# Side-chain swaps in a minibinder against molybdopterin converting factor small subunit

The target is the molybdopterin converting factor small subunit from Bacteroidota.

Target sequence: MKKILLLFFALLNFATCRGQSAYVILKDKETITDLITIYKVLPESSTTTELSEAELDLVKKASIEYIKDFNTAISEEFRKRGERKKYAKMYQIENLSNYKIQYVPYLNGKGEKEIWINGFCNDFDKDWRRELIHVFDGGNCYFTIRLNLTTGERLGIGTNGYA

Starting binder sequence: HSFFFFFYQFSDKAKIIIQFLVQEYGLSSEDKEKLGEALEEYLEESGGDFASDEEEEKLEKFVRDFAENR

Co-folded model of the target and the binder:
Amino acid sequence: MKKILLLFFALLNFATCRGQSAYVILKDKETITDLITIYKVLPESSTTTELSEAELDLVKKASIEYIKDFNTAISEEFRKRGERKKYAKMYQIENLSNYKIQYVPYLNGKGEKEIWINGFCNDFDKDWRRELIHVFDGGNCYFTIRLNLTTGERLGIGTNGYA
Amino acid sequence: HSFFFFFYQFSDKAKIIIQFLVQEYGLSSEDKEKLGEALEEYLEESGGDFASDEEEEKLEKFVRDFAENR
């Protein structure tokens, strides 16, 4: 009876862990510089910072709620315009376990901690744990989120467009 | 490519409207690039907040006019 109960706990925990996205935290100066100068997705005032485990947990919770609201807004906009559900799904972020995620913490010009979140389903066989994956199309295979962790403000969310 | 860079500067709702219209008109990659350039100028002039229904309607009209005259 104890062994059967342990097996159920192990199976439940294993299934829960399988639902999480693979991720990395990119916090080096070169990454921040590239996001400012090459990819132009961060303000020029952005500087490096650290991300604690507790902060990462908050980021994960906040991003899940932001994604939920984003997906709802897309569904409502397309429904309001009489569009088929399948078109809305092309822009929605679903099944987070299918994404690899890069978390990039930074400080804004006021010294507040913000985070840039880069999600992708295709890494093009690049070493995504060390270098940014940044593409301009590919639809909902690619998403970005920005959050202000100091204030709780949502700064932006979106998926890529289609070629 | 400037379209996706300036696209990030729009509010969440403005981005949804733009994506919808791109899909509705079936814009080519070339037309999307030209739209991105036009939206860059639009954003600089408007300030990019898009907080009101009026500003959303103006944006929608701008994109529709672009798509219909492409």

All structures and binding outcomes here are computed, and none has been measured in the laboratory.

## 1. F4→S/F20→M/S29→M

The binder swaps F4→S/F20→M/S29→M, in the N-terminal loop, helix 1 and helix 2 respectively, leave predicted binding about the same. Neither this variant nor the starting design settles into a reliable placement on the target, so there are no contacts to compare. The starting design remains the baseline.

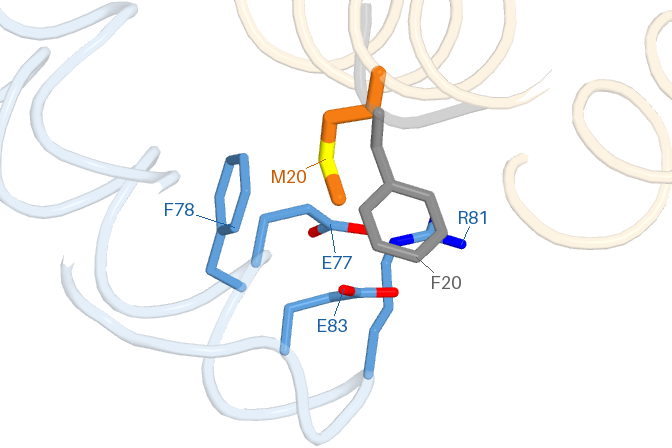
F20→M near target E77, F78, R81 and E83, with the old side chain in gray, the new one in orange and target residues in blue. The close-ups each come from a single predicted structure, whose polar contacts are dashed; the text counts only contacts that most of the models share.

## 2. Q23→D

With Q23→D in helix 1, the binder is predicted to bind more tightly. It now takes up a defined position, in which D23 lies against target Y91 and hydrogen-bonds to it. A short carboxylate is a good acceptor for a tyrosine hydroxyl, and this pairing may help fix the helix in place. D23 enters the baseline.

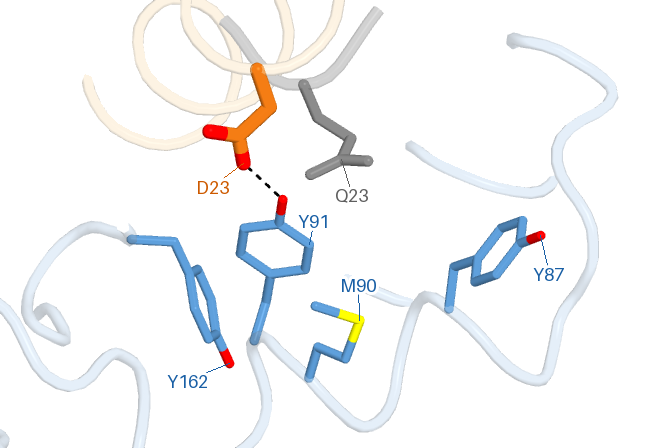
Q23→D with target Y87, M90, Y91 and Y162.

## 3. D12→I

D12→I, also in helix 1, is computed to be strongly unfavorable. In the baseline, D12 rests against target Y66 and I157 and hydrogen-bonds to Y66 and to the I157 backbone. Isoleucine cannot make these side-chain bonds, which probably explains why the variant has no dependable binding mode. D12 is kept.

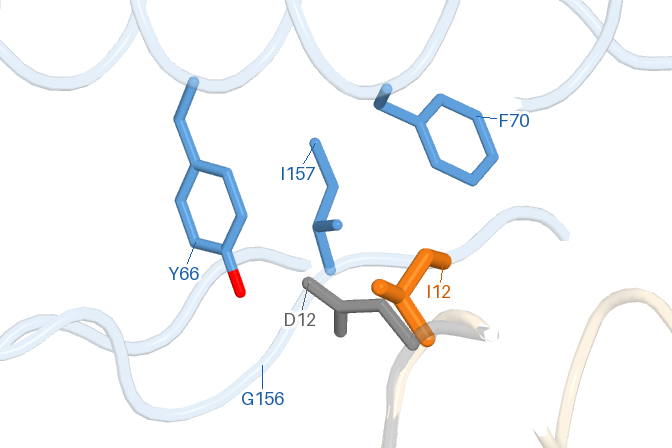
D12→I overlaid on the baseline pose, with target Y66, F70, G156 and I157.

## 4. D23→W

Predicted binding is much weaker after D23→W. The aspartate's hydrogen bond to target Y91 is given up, and the binder's placement becomes uncertain again. An indole is far bulkier than a carboxylate and is no comparable acceptor, so both size and chemistry may count against it. The baseline retains D23.

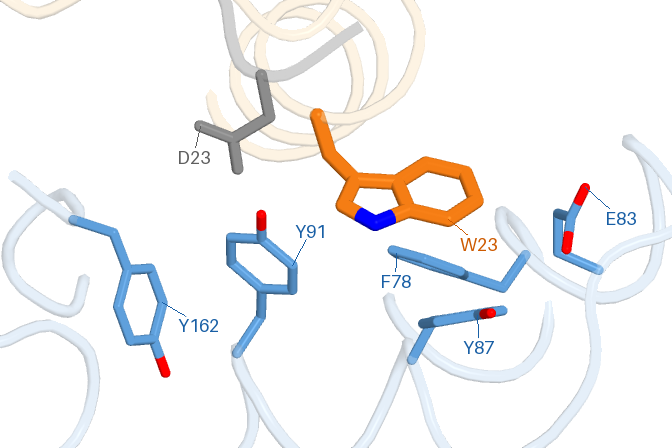
D23→W with target F78, E83, Y87, Y91 and Y162.

## 5. K32→R

K32→R in helix 2 has little effect on predicted binding. The lysine hydrogen-bonds to the backbone of target Y162, whereas the arginine forms a salt bridge with target D137. Elsewhere, binder K15 loses its bond to the target I157 backbone, binder Y8 meets target R146, and binder F20 moves from target E83 toward I74 and E77. The gains and losses appear to cancel, and K32 stays.

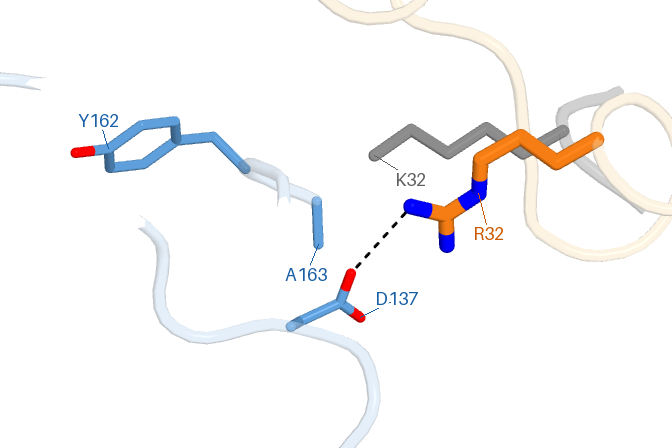
K32→R with target D137, Y162 and A163.

## 6. D12→V

The D12→V variant is predicted to bind far more weakly. The aspartate's bonds to target Y66 and the I157 backbone are again removed, and no reliable complex emerges. Valine is close to aspartate in size, which suggests that the missing polar group matters more than bulk. The swap is dropped.

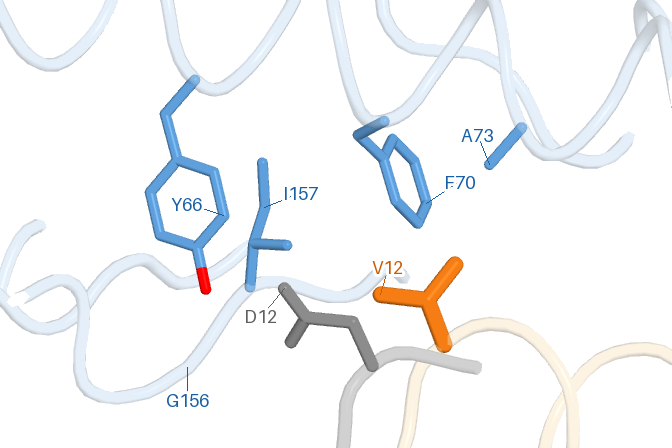
D12→V with target Y66, F70, A73, G156 and I157.

## 7. F5→N/D12→K/R64→H

Together, F5→N/D12→K/R64→H are computed to be highly unfavorable. In the baseline, loop residue F5 lies against target K40 and V41, D12 bonds to target Y66 and I157, and R64 in helix 3 sits near the like-charged target R81. The variant cannot be placed with confidence. Replacing the acceptor at position 12 with a long, positive donor is a plausible cause given steps 3 and 6, but the three effects are not separated. None is adopted.

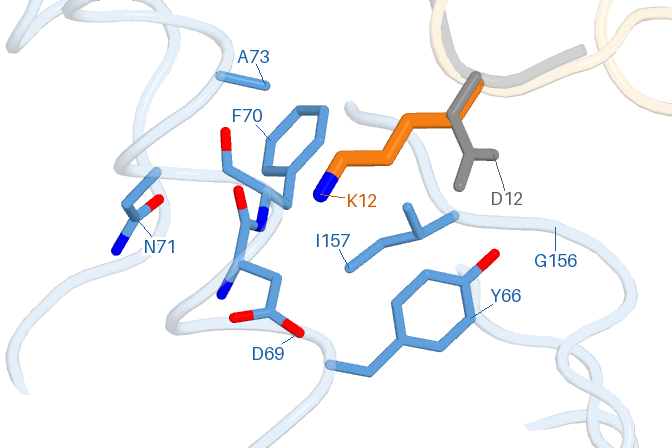
D12→K overlaid on the baseline pose, with target Y66, D69, F70, N71, A73, G156 and I157.

## 8. F4→L

Predicted binding is essentially unchanged by F4→L in the N-terminal loop. The phenylalanine rests on target F136 and N160, while the smaller leucine only grazes H134 and F136. The binder shifts, and its Y8 and F20 rearrange as in step 5. The ring's contacts therefore seem to be dispensable or easily offset. The baseline keeps F4.

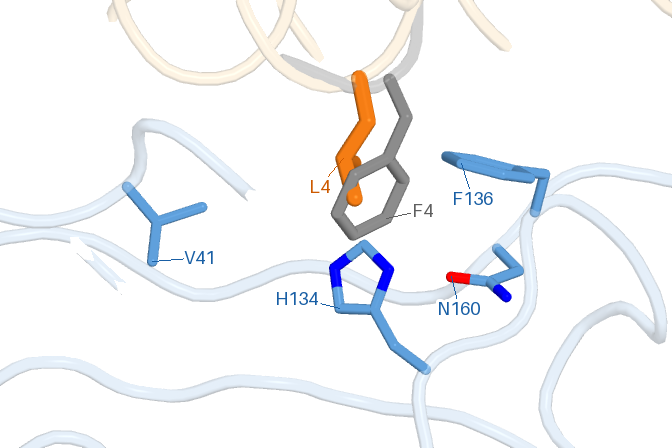
F4→L with target V41, H134, F136 and N160.

## 9. K32→W

With K32→W, predicted binding is weaker. The lysine's hydrogen bond to the target Y162 backbone disappears, and the tryptophan finds no lasting contact. Arginine at this position supplies a replacement polar interaction and tryptophan does not, which may account for their different outcomes. K32 is retained.

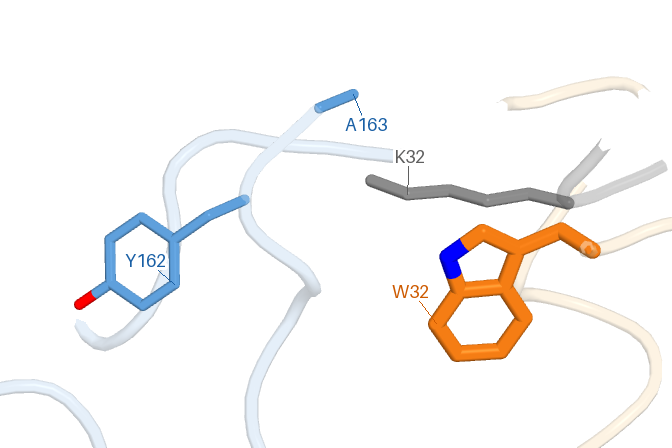
K32→W with target Y162 and A163.

## 10. H1→V

H1→V at the binder's N-terminus is computed to be roughly neutral. Neither side chain stays in contact with the target. Binder F20 exchanges target E83 for I74, E77 and Y91, and similar movements in the neutral steps 5 and 8 suggest that this ring has several comparable resting places. The baseline is unchanged.

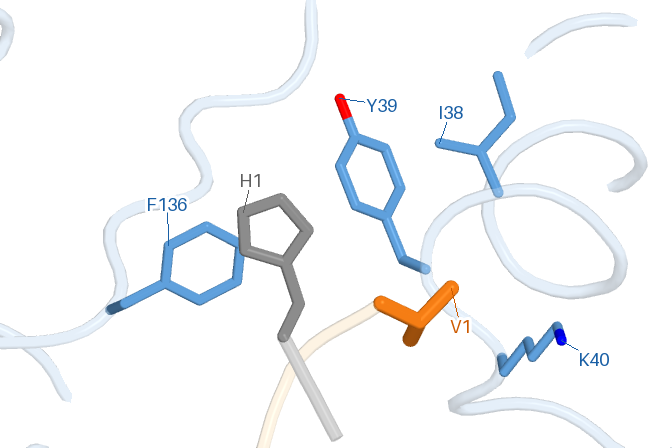
H1→V with target I38, Y39, K40 and F136.

## 11. Y8→E

The loop swap Y8→E is computed to be favorable. The tyrosine lies against target T144, whereas the glutamate has no persistent partner, so local contacts do not explain the gain. Farther away, the hydrogen bond to the target Y162 backbone passes from binder K32 to binder D23. Releasing the loop may let helix 1 sit better, although that is an inference. E8 joins D23 in the baseline.

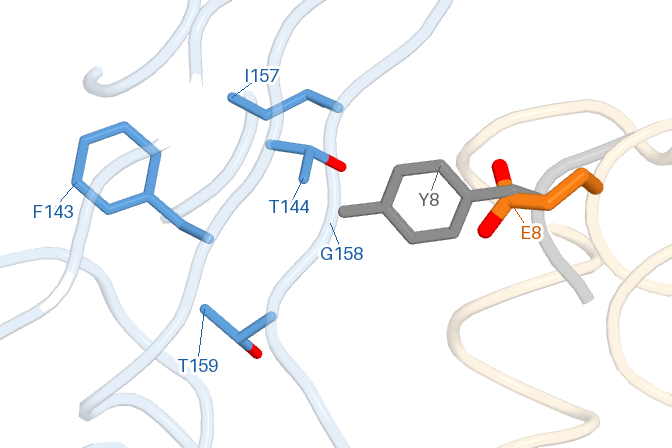
Y8→E with target F143, T144, I157, G158 and T159.

## 12. F3→L/F5→P/E56→L

Predicted binding is stronger with F3→L/F5→P/E56→L. Loop position 3 is free of the target before and after, and position 5 gives up a light contact with target K40. In helix 3, E56 skims target K80, while L56 skims target E77.

Larger changes occur elsewhere. Binder I17 takes over from F20 against target R81, and binder F4 and I16 leave target F136 and E77, respectively. Binder E24 and D53 approach the like-charged target E83 and E77. These mixed changes offer no clear explanation, and no single swap can be credited. All three are carried forward.

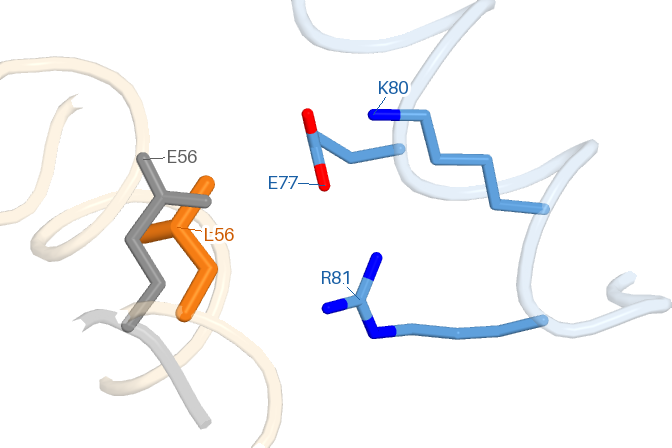
E56→L with target E77, K80 and R81.

## 13. S29→F

S29→F in helix 2 is predicted to make the binder bind much more weakly. Neither residue holds a contact with the target, yet the binder repositions. Its I16, I17 and Q19 lose their contacts with target A73, R81 and Y91, respectively, while its F4, I17 and F20 meet target V41, E77 and Y87. The effect seems indirect, perhaps because a large ring disturbs the packing of the binder's own helices. S29 stays.

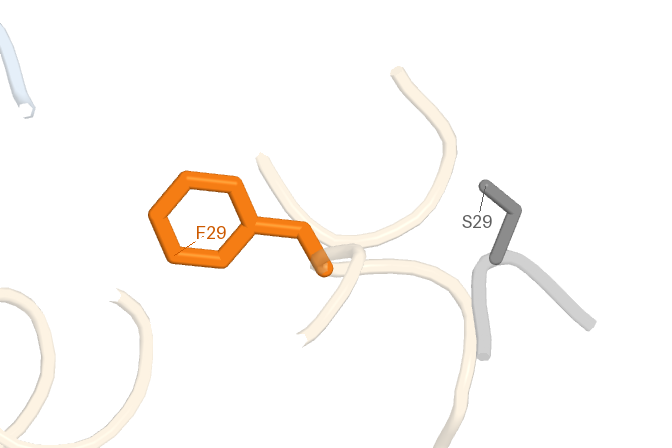
S29→F with the baseline binder overlaid on the variant's pose and no target residue near enough to be drawn.

## 14. E8→Y/Q19→M/D23→F

The combination E8→Y/Q19→M/D23→F is computed to be unfavorable. The restored Y8 lies against target V41. In helix 1, M19 keeps the glutamine's contact with target Y91 but trades G161 for I74. F23 nestles among target F78, E83, Y87 and Y91, without the aspartate's hydrogen bonds to Y91 and the Y162 backbone.

As the binder shifts, its K15 bonds to the target I157 backbone, but its D12 stops resting on I157 and its K13 loses a salt bridge with target E77. The new nonpolar contacts apparently fail to repay the polar losses, though the swaps cannot be judged individually. The baseline stands.

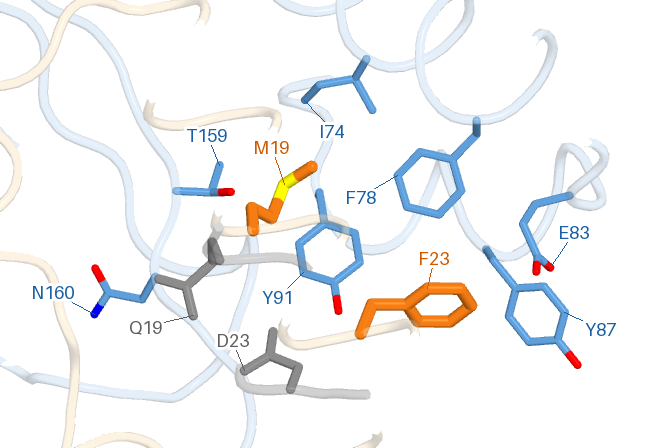
D23→F and Q19→M with target I74, F78, E83, Y87, Y91, T159 and N160.

## 15. P5→F/Q19→N/D53→E

With P5→F/Q19→N/D53→E, the binder is predicted to bind far more weakly. F5 reaches target Y39 and K40, where the proline has no partner. The shorter N19 bonds to the target T159 backbone instead of lying against Y91 and G161. In helix 3, E53 keeps the salt bridge with target K80 and avoids the like-charged E77.

However, the binder moves, breaking the contacts of its K13, I17 and F20 with target E77, R81 and Y91, respectively. This displacement of helix 1 probably outweighs the local gains, but which swap drives it is unresolved. All three are discarded.

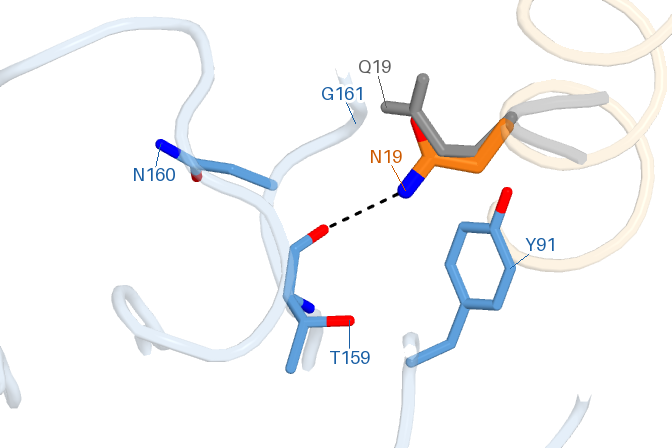
Q19→N with target Y91, T159, N160 and G161.

## 16. D23→L

Predicted binding is much weaker with D23→L. The aspartate lies against target Y91, G161 and Y162 and hydrogen-bonds to Y91 and the Y162 backbone, whereas the leucine touches only Y87. The binder shifts, and new bonds from its K15 and Q19 to the target backbone accompany the loss of contacts at R81, G161 and Y91. Leucine is much smaller than tryptophan, so the loss of polar bonding is the likelier shared cause. D23 is kept.

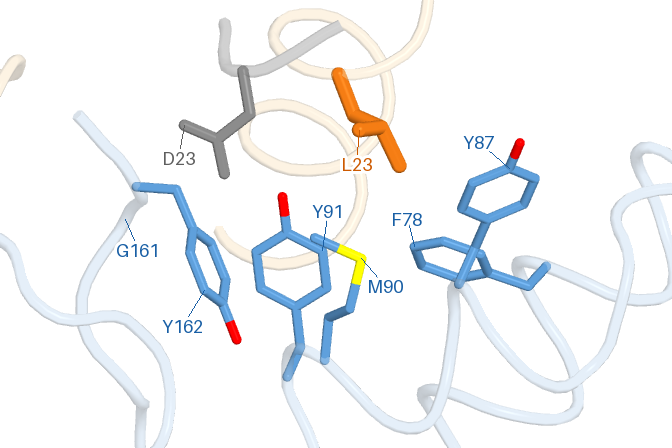
D23→L with target F78, Y87, M90, Y91, G161 and Y162.

## What the predictions favor

The best design is the baseline from step 12, which carries F3→L/F5→P/Y8→E/Q23→D/E56→L. It has a confidently modelled interface and is predicted to bind far more tightly than the starting design.

Final binder sequence: HSLFPFFEQFSDKAKIIIQFLVDEYGLSSEDKEKLGEALEEYLEESGGDFASDEELEKLEKFVRDFAENR

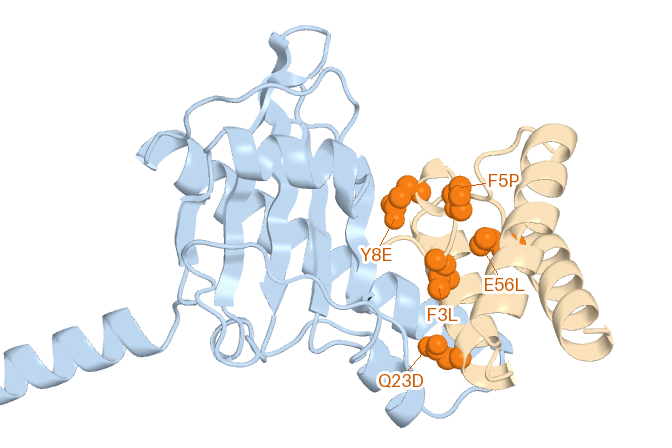
The final complex, with the target in pale blue, the binder in pale orange and side chains that differ from the start as orange spheres.

Binder helix 1 carries most of the interface, and the predictions favor a short hydrogen-bond acceptor at both positions 12 and 23. D12 engages target Y66, and D23 engages target Y91 and the Y162 backbone. Between them, the nonpolar I16 covers target F70, A73 and I74, I17 meets R81, and F20 lies against F78, E83 and Y91. Binder Q19 rests on target Y91 and G161, and both variants that change it have weaker predicted binding, though each includes other swaps.

Around this core, binder K13, D53 and E60 form salt bridges with target E77, K80 and R81, respectively, and binder H1 now contacts target H134, V135 and N160. These contacts are not tested individually, nor are the like-charge pairs that remain between binder K13, E24 and D53 and target K80, E83 and E77.

The N-terminal loop appears to need few of its aromatic residues, and glutamate is favored over tyrosine at position 8. The predictions argue against large rings at positions 29 and 32, and most consistently against replacing D12 or D23 with a hydrophobic side chain, even where the nearby target surface is aromatic.